A tryptophan just short of the C-terminus marks the edge of this site on the target, a DUF4376 domain-containing protein from Hyphomicrobiales. Beside it runs an alanine-rich helix, with a strand and an acidic loop at the far end. Every structure and binding outcome here comes from computation, not experiment.

Target sequence: MTVDFSKLITAEQKAAVTRDQMTAAVIAERSRRLAAGFNYDFGDGRGTHRIGTTESDLMGWDEVTKLSGALLATGDTSTTIPVVTDTGPVNVTADDWQQVLLAAGAFRQPIFAASFVLQAMSAIPVNFADDQYWP

Starting binder: GDSSDEERREIRRKRRRSFEKPLAAWRDWIERAERGGFLGGDPDPDLRARILARAKELLRAMVRLLLKLMNR

Computed backbone of the complex, before any changes:
Amino acid sequence: MTVDFSKLITAEQKAAVTRDQMTAAVIAERSRRLAAGFNYDFGDGRGTHRIGTTESDLMGWDEVTKLSGALLATGDTSTTIPVVTDTGPVNVTADDWQQVLLAAGAFRQPIFAASFVLQAMSAIPVNFADDQYWP
Amino acid sequence: GDSSDEERREIRRKRRRSFEKPLAAWRDWIERAERGGFLGGDPDPDLRARILARAKELLRAMVRLLLKLMNR
Repeated sequence: MTVDFSKLITAEQKAAVTRDQMTAAVIAERSRRLAAGFNYDFGDGRGTHRIGTTESDLMGWDEVTKLSGALLATGDTSTTIPVVTDTGPVNVTADDWQQVLLAAGAFRQPIFAASFVLQAMSAIPVNFADDQYWP
Repeated sequence: GDSSDEERREIRRKRRRSFEKPLAAWRDWIERAERGGFLGGDPDPDLRARILARAKELLRAMVRLLLKLMNR
């Protein structure tokens, strides 16, 4: 008997492939929501800016975060770093940047948590992208 | 009081508003998830409870840090 068993798909294997596809779709939806950006009001003459949150934006944040960390370590409260936002450049102190990062965390972390809850379900709902499942 | 102090308080109040919407969305999501109505069919309620407990703990930590930074 030379039957190629690699072509037989059990009900369990088919269900696992479907679950993997749904998990990937949840992660893709998470990525779309994480990339939406958020508004931050500096409270002074700089006004409100749209903080971009795409992966490319986050890569730029690493440099600003490192520079602001160095400023904090030396006690420098007045030097500013230019940050590019979706509404134009803005100059931030290290303290400003710490507050923007906290706002970014408040925006991003519940999106991750929602994705983890969805991924933990035995049957991910087909309507997982509905706003009811997300912050 | 000093008008400069009043201006600084106004700046802090405006900055706090940048957190109010995302923090409210976070709290509302936790409440919906705890009620379980839209998350029905979960075969491991202990895993869901652990994820939600971590999300609550992180939310509390972020609120504490926000208050500390805004009061500097």

The 72-residue binder lays two helices, joined by a loop, along this site. All swaps are in the binder, and each mutant is compared with the template, the best design so far.

## Mutant 1

Problem: What does Met70 to Phe do at the end of the second helix?

Solution: The mutant ranks better and becomes the template. Both side chains only graze target Gln99, while binder Leu39 and Leu65 lose some packing, so the contacts do not explain the gain.

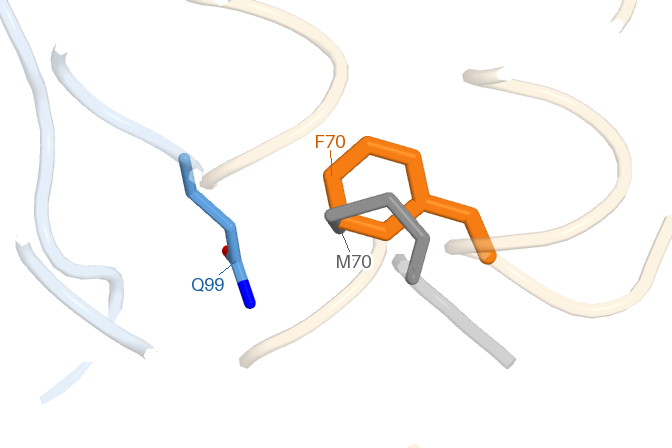
Met70 to Phe beside Gln99, with the old side chain gray, the new one orange and target residues blue. In every panel, a dashed line is a polar contact in that particular model; the text counts only contacts that most of the models share.

## Mutant 2

Problem: How do Leu23 to Ile, Ala25 to Thr, Arg32 to Lys and Leu65 to Val fare together?

Solution: They are predicted to destabilize the complex. Arg32, on the first helix, hydrogen-bonds to the backbone of target Gln132 and Trp134, which lysine merely brushes. The other positions keep their partners. Losing arginine's branched hydrogen-bonding tip is a plausible cause, though not isolated here.

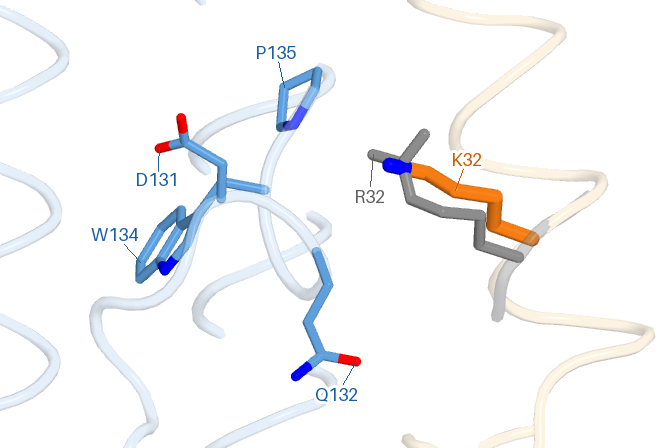
Arg32 to Lys near target Asp131, Gln132, Trp134 and Pro135.

## Mutant 3

Problem: What follows from Arg15 to Tyr, Arg32 to Asn, Arg48 to Trp and Ile51 to Ala?

Solution: This mutant ranks far worse. It has no reliably modelled binding position, so its contacts are unknown. The swaps remove Arg15's salt bridges to target Asp44 and Asp96, Arg32's backbone hydrogen bonds, and Ile51's packing against target Phe116 and Val117. Any of the swaps could contribute.

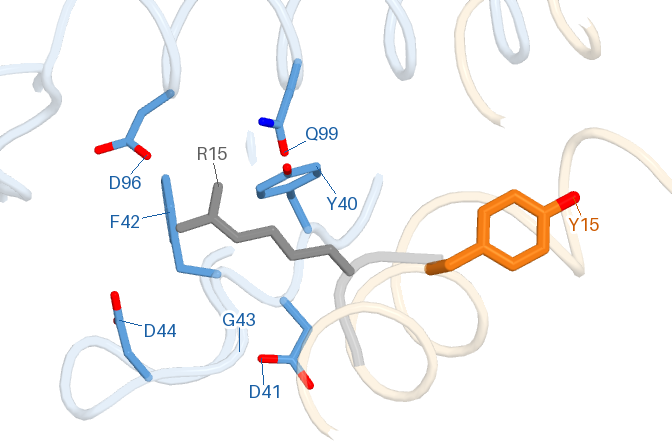
Arg15 to Tyr, laid onto the earlier design's pose, near target Phe42, Asp44, Asp96 and Gln99.

## Mutant 4

Problem: What is the effect of Phe19 to Val, Trp29 to Tyr, Asp44 to Asn and Leu69 to Thr?

Solution: A stronger binder is expected, and all four swaps enter the template. Val19 still covers target Leu102 and Ala103, Thr69 settles against target Gln99, and binder Lys14, Pro22 and Leu23 gain packing. Perhaps the smaller side chains let the helices seat better. Tyr29, however, gives up target Ala113, Val117 and the hydrogen bond to Tyr133's backbone. Binder position 44 has no lasting contact either way. No single swap can take the credit.

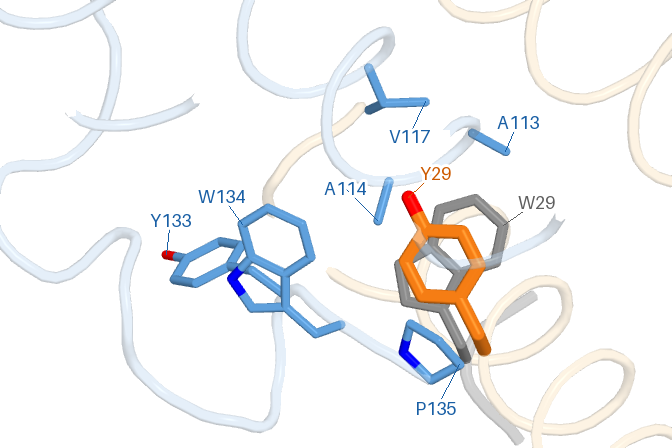
Trp29 to Tyr among target Ala113, Ala114, Val117, Tyr133, Trp134 and Pro135.

## Mutant 5

Problem: How does the first helix respond to Lys14 to Arg with Ser18 to His?

Solution: Binding is predicted to be much weaker. His18 keeps serine's contacts with target Tyr40 and Asp41 and adds a hydrogen bond to Asn39's backbone. But Arg14 only skims target Asp41 and Gly43, where lysine packs, and binder Pro22 and Trp26 lose contacts. Added bulk may lift the helix, outweighing the new bond.

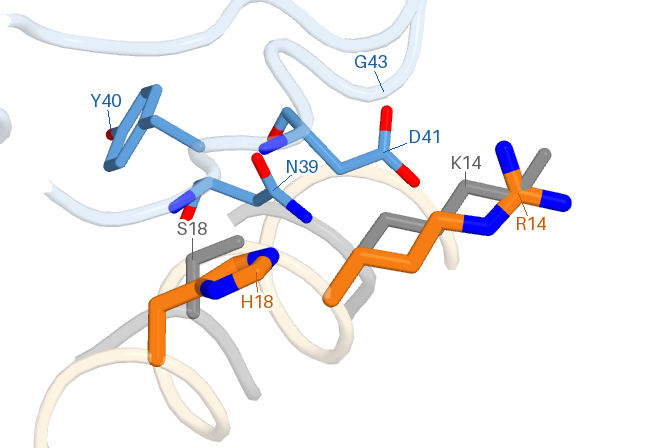
Ser18 to His and Lys14 to Arg beside target Asn39, Tyr40, Asp41 and Gly43.

## Mutant 6

Problem: What happens with Arg15 to Trp and Arg48 to Thr?

Solution: The pair is predicted to destabilize the complex greatly. Trp15 makes no lasting contact, forfeiting arginine's salt bridges and its hydrogen bonds to target Phe42 and Gln99. Binder Ile11 also leaves the acidic loop. Thr48 keeps target Ala120 but loses Met121. The larger disruption points toward position 15, where a big ring may not fit.

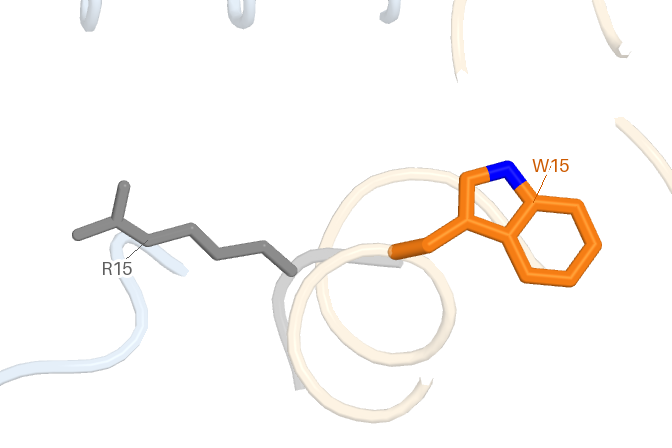
Arg15 to Trp, with the old binder laid onto the new pose and no target residue close enough to draw.

## Mutant 7

Problem: What does Ser3 to Tyr do near the N-terminus?

Solution: The ranking is essentially unchanged, so the template stays. Tyrosine reaches target Asp44, whereas serine has no steady partner. A ring resting on a charged loop residue probably offers little.

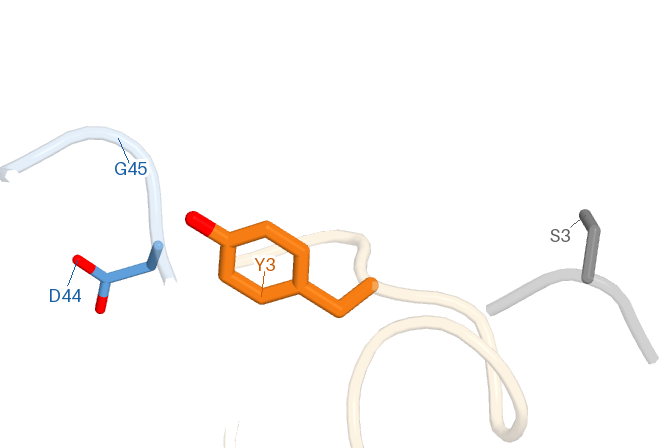
Ser3 to Tyr near target Asp44 and Gly45, with the old binder laid onto the new pose.

## Mutant 8

Problem: How does Phe70 to Trp compare?

Solution: It is expected to be a weaker binder. In this template Phe70 packs against target Gln99, but tryptophan hardly reaches it. Binder Arg15 loses its hydrogen bond to that glutamine and Val19 loses target Leu102. Despite packing gains elsewhere, the larger ring seems to unsettle this corner.

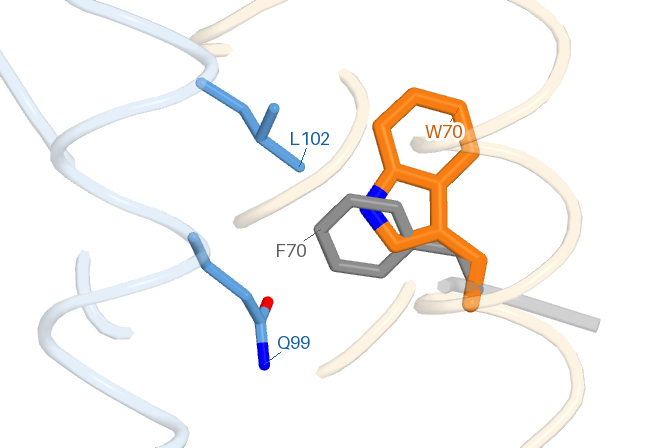
Phe70 to Trp beside target Gln99 and Leu102.

## Mutant 9

Problem: What comes of Val19 to Ile?

Solution: Predicted binding holds about level, and valine stays. Both branched hydrophobic side chains cover target Leu102 and Ala103, so the extra carbon apparently adds little.

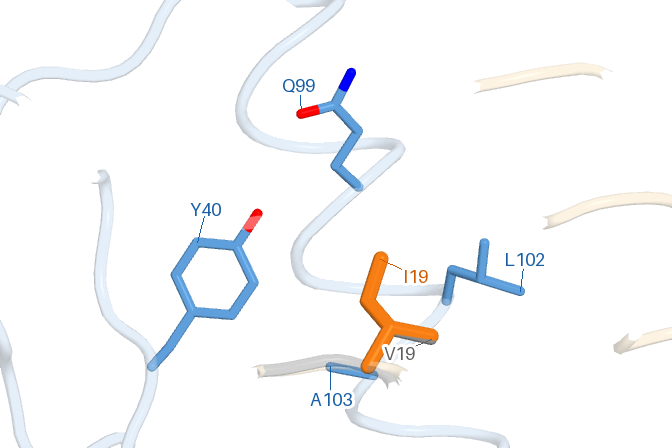
Val19 to Ile near target Tyr40, Gln99, Leu102 and Ala103.

## Mutant 10

Problem: How does Ser18 to Asn fare?

Solution: It ranks about the same and is not kept. Like serine, asparagine rests on target Tyr40 and hydrogen-bonds to Asp41's backbone. It adds packing on Asp41, while a few contacts elsewhere lapse. A modest polar side chain seems sufficient.

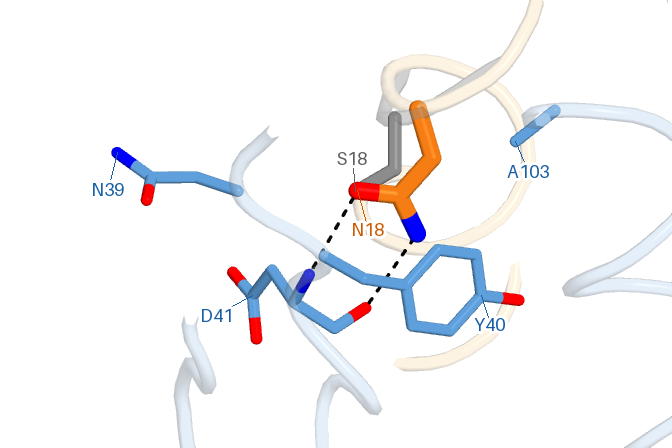
Ser18 to Asn beside target Asn39, Tyr40 and Asp41.

## Mutant 11

Problem: What does Arg48 to Leu do in the second helix?

Solution: Little change in binding is predicted, and the template stands. Both residues lie against target Ala120 and Met121, suggesting that this nonpolar patch uses arginine's carbon chain and has no need of its charge.

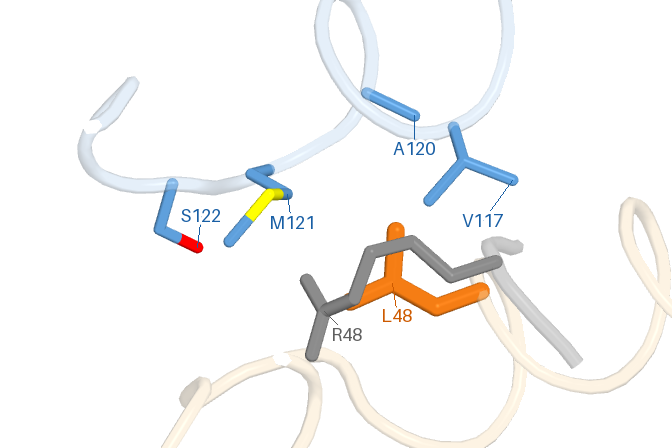
Arg48 to Leu near target Val117, Ala120, Met121 and Ser122.

## Mutant 12

Problem: What results from Tyr29 to Phe, Phe38 to Met, Arg54 to Glu and Leu65 to Ala?

Solution: The mutant is predicted to bind more weakly. Phe29 gains target Ala113 but loses Trp134, and Met38, in the loop, keeps target Tyr133 but loses Val117. Ala65 still meets target Leu102, and position 54 has no steady contact either way. Thinner packing around the target's aromatic residues may be responsible, but the swaps cannot be separated.

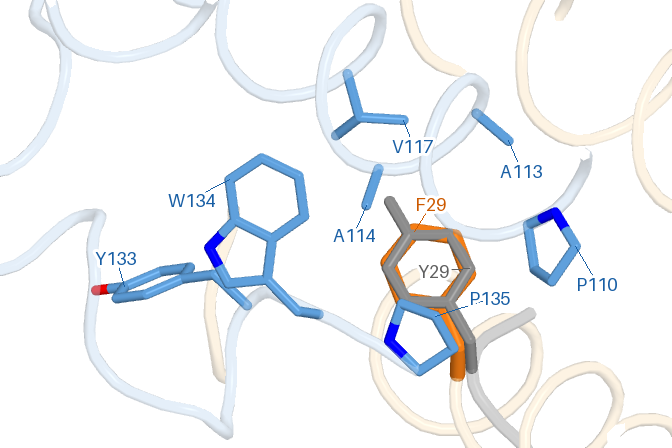
Tyr29 to Phe among target Ala113, Ala114, Tyr133, Trp134 and Pro135.

## Mutant 13

Problem: What is the effect of Ile11 to Ser?

Solution: The ranking hardly moves, and isoleucine stays. Ile11 packs on target Gly43 and Asp44. Serine keeps only Gly43 but hydrogen-bonds to its backbone, while binder Arg15 loses its bonds to target Phe42 and Asp44. These changes may roughly cancel.

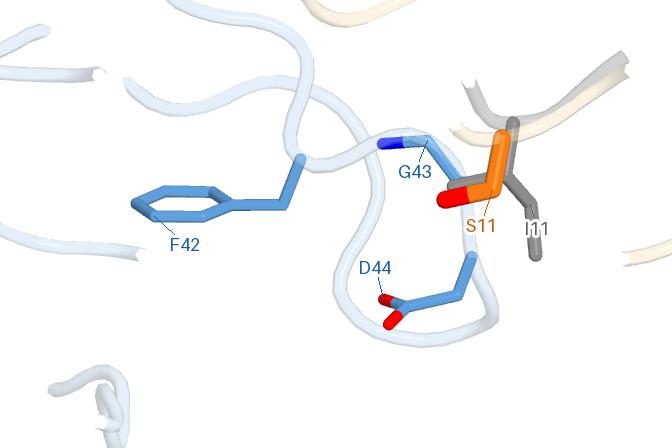
Ile11 to Ser beside target Phe42, Gly43 and Asp44.

## Mutant 14

Problem: How does Leu23 to Ala fare in the middle of the interface?

Solution: It ranks worse. Leucine packs against target Ala106, which alanine scarcely reaches, and binder Leu58 loses target Gln109. Facing so small a residue, the binder probably has to supply the hydrophobic bulk.

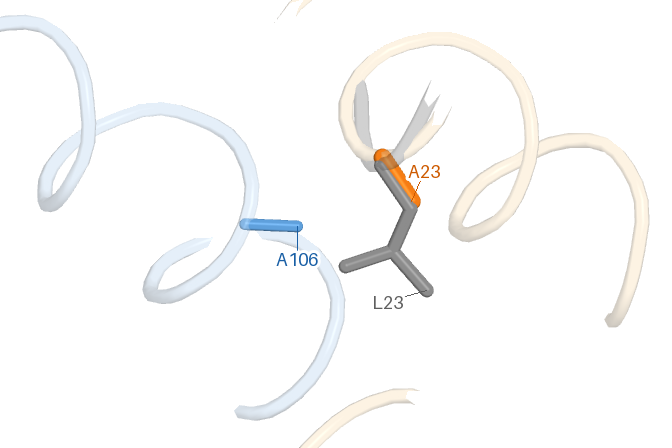
Leu23 to Ala opposite target Ala106.

## Mutant 15

Problem: What does Arg32 to Thr do?

Solution: A much weaker binder is expected. Here arginine hydrogen-bonds to the backbone of target Asp131, Gln132 and Trp134, whereas threonine only grazes Gln132. This lone swap shows that Arg32 matters, probably through its reach and multiple donors, consistent with mutants 2 and 3.

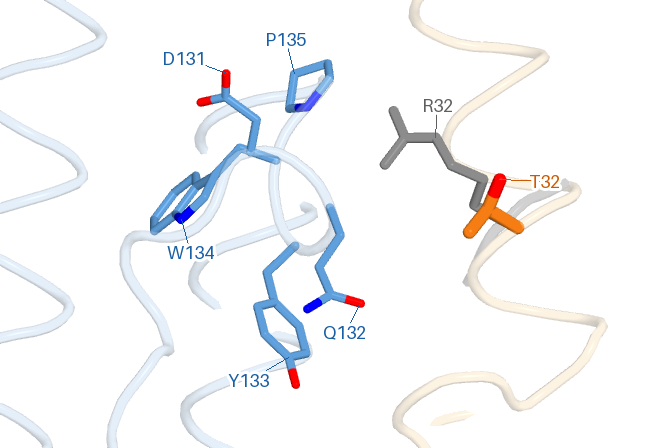
Arg32 to Thr near target Asp131, Gln132 and Trp134.

## Mutant 16

Problem: How do Arg15 to Gln, Leu47 to Ile, Ala55 to Leu and Leu65 to Thr combine?

Solution: Predicted stability is about the same, so none is kept. Gln15 loses the salt bridges but retains the hydrogen bond to target Phe42's backbone and packs on Tyr40 and Phe42. Leu55 improves packing on target Ala113, while positions 47 and 65 keep their partners. Unless that packing masks a loss, a flexible donor may matter more at position 15 than charge.

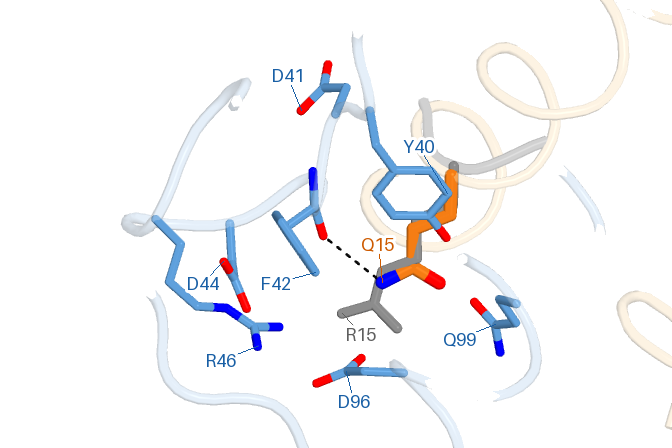
Arg15 to Gln near target Tyr40, Phe42, Asp44 and Asp96.

## Mutant 17

Problem: What follows from Tyr29 to Trp with Arg48 to Ala?

Solution: The pair is predicted to stabilize the complex and joins the template. Trp29 recovers target Ala113 and Val117, and its ring NH can again bond to Tyr133's backbone. Ala48 still packs on target Ala120 and Met121, while binder Asp42 and Asn44 gain hydrogen bonds to target Ala123 and Ser122, respectively. Fuller ring packing and a closer loop could both contribute.

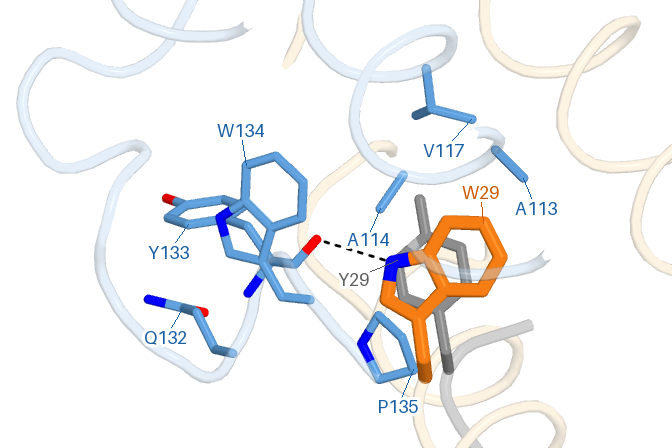
Tyr29 to Trp among target Ala113, Val117, Tyr133, Trp134 and Pro135.

## Mutant 18

Problem: What happens with Ser18 to Phe?

Solution: Weaker binding is predicted. The ring packs on target Asn39, Tyr40 and Asp41 but cannot make serine's hydrogen bond. Binder Lys14, Pro22 and Ala25 lose contacts, although Arg12 gains a salt bridge to target Asp95. As with histidine, a ring here may displace the helix.

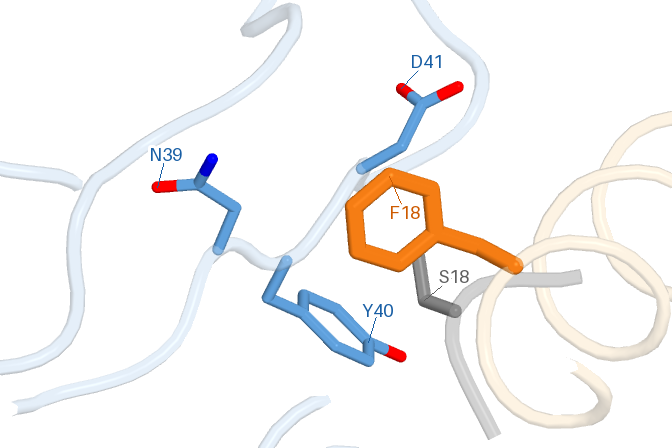
Ser18 to Phe beside target Asn39, Tyr40 and Asp41.

## What the target favors

Mutant 17 is the best design overall, ranking far better than the start, with a confidently predicted interface. It carries Phe19 to Val, Asp44 to Asn, Arg48 to Ala, Leu69 to Thr and Met70 to Phe, with Trp29 restored.

Final binder: GDSSDEERREIRRKRRRSVEKPLAAWRDWIERAERGGFLGGDPNPDLAARILARAKELLRAMVRLLLKTFNR

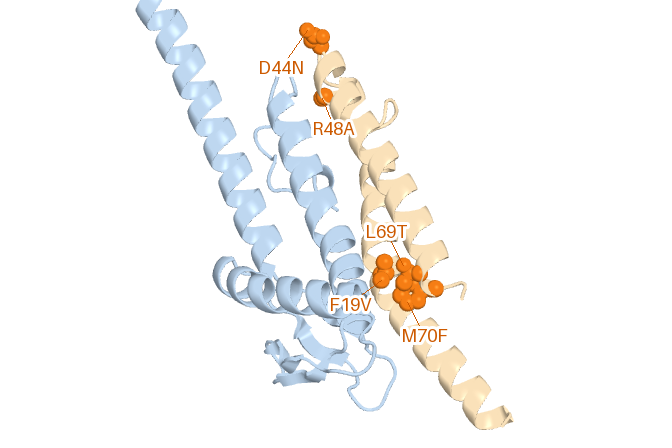
The final complex, with the target pale blue, the binder pale orange and side chains that differ from the start as orange spheres.

Near the target's C-terminus, the predictions favor arginine at binder position 32 to reach the backbone, and tryptophan at 29 to fill the space between Ala113, Val117 and Trp134. Along the target's helix they favor hydrophobic cover: valine or isoleucine at 19, leucine at 23 and phenylalanine at 70. Binder Trp26, Ile51 and Met62 also pack there, though none is tested alone. Position 48 needs no charge, and alanine serves.

At the target's strand and acidic loop, the predictions favor serine or asparagine at binder position 18 and a long, flexible donor at 15, either arginine or possibly glutamine. They argue against rings at 15 and 18, tryptophan at 70, and shortening Leu23 or Arg32.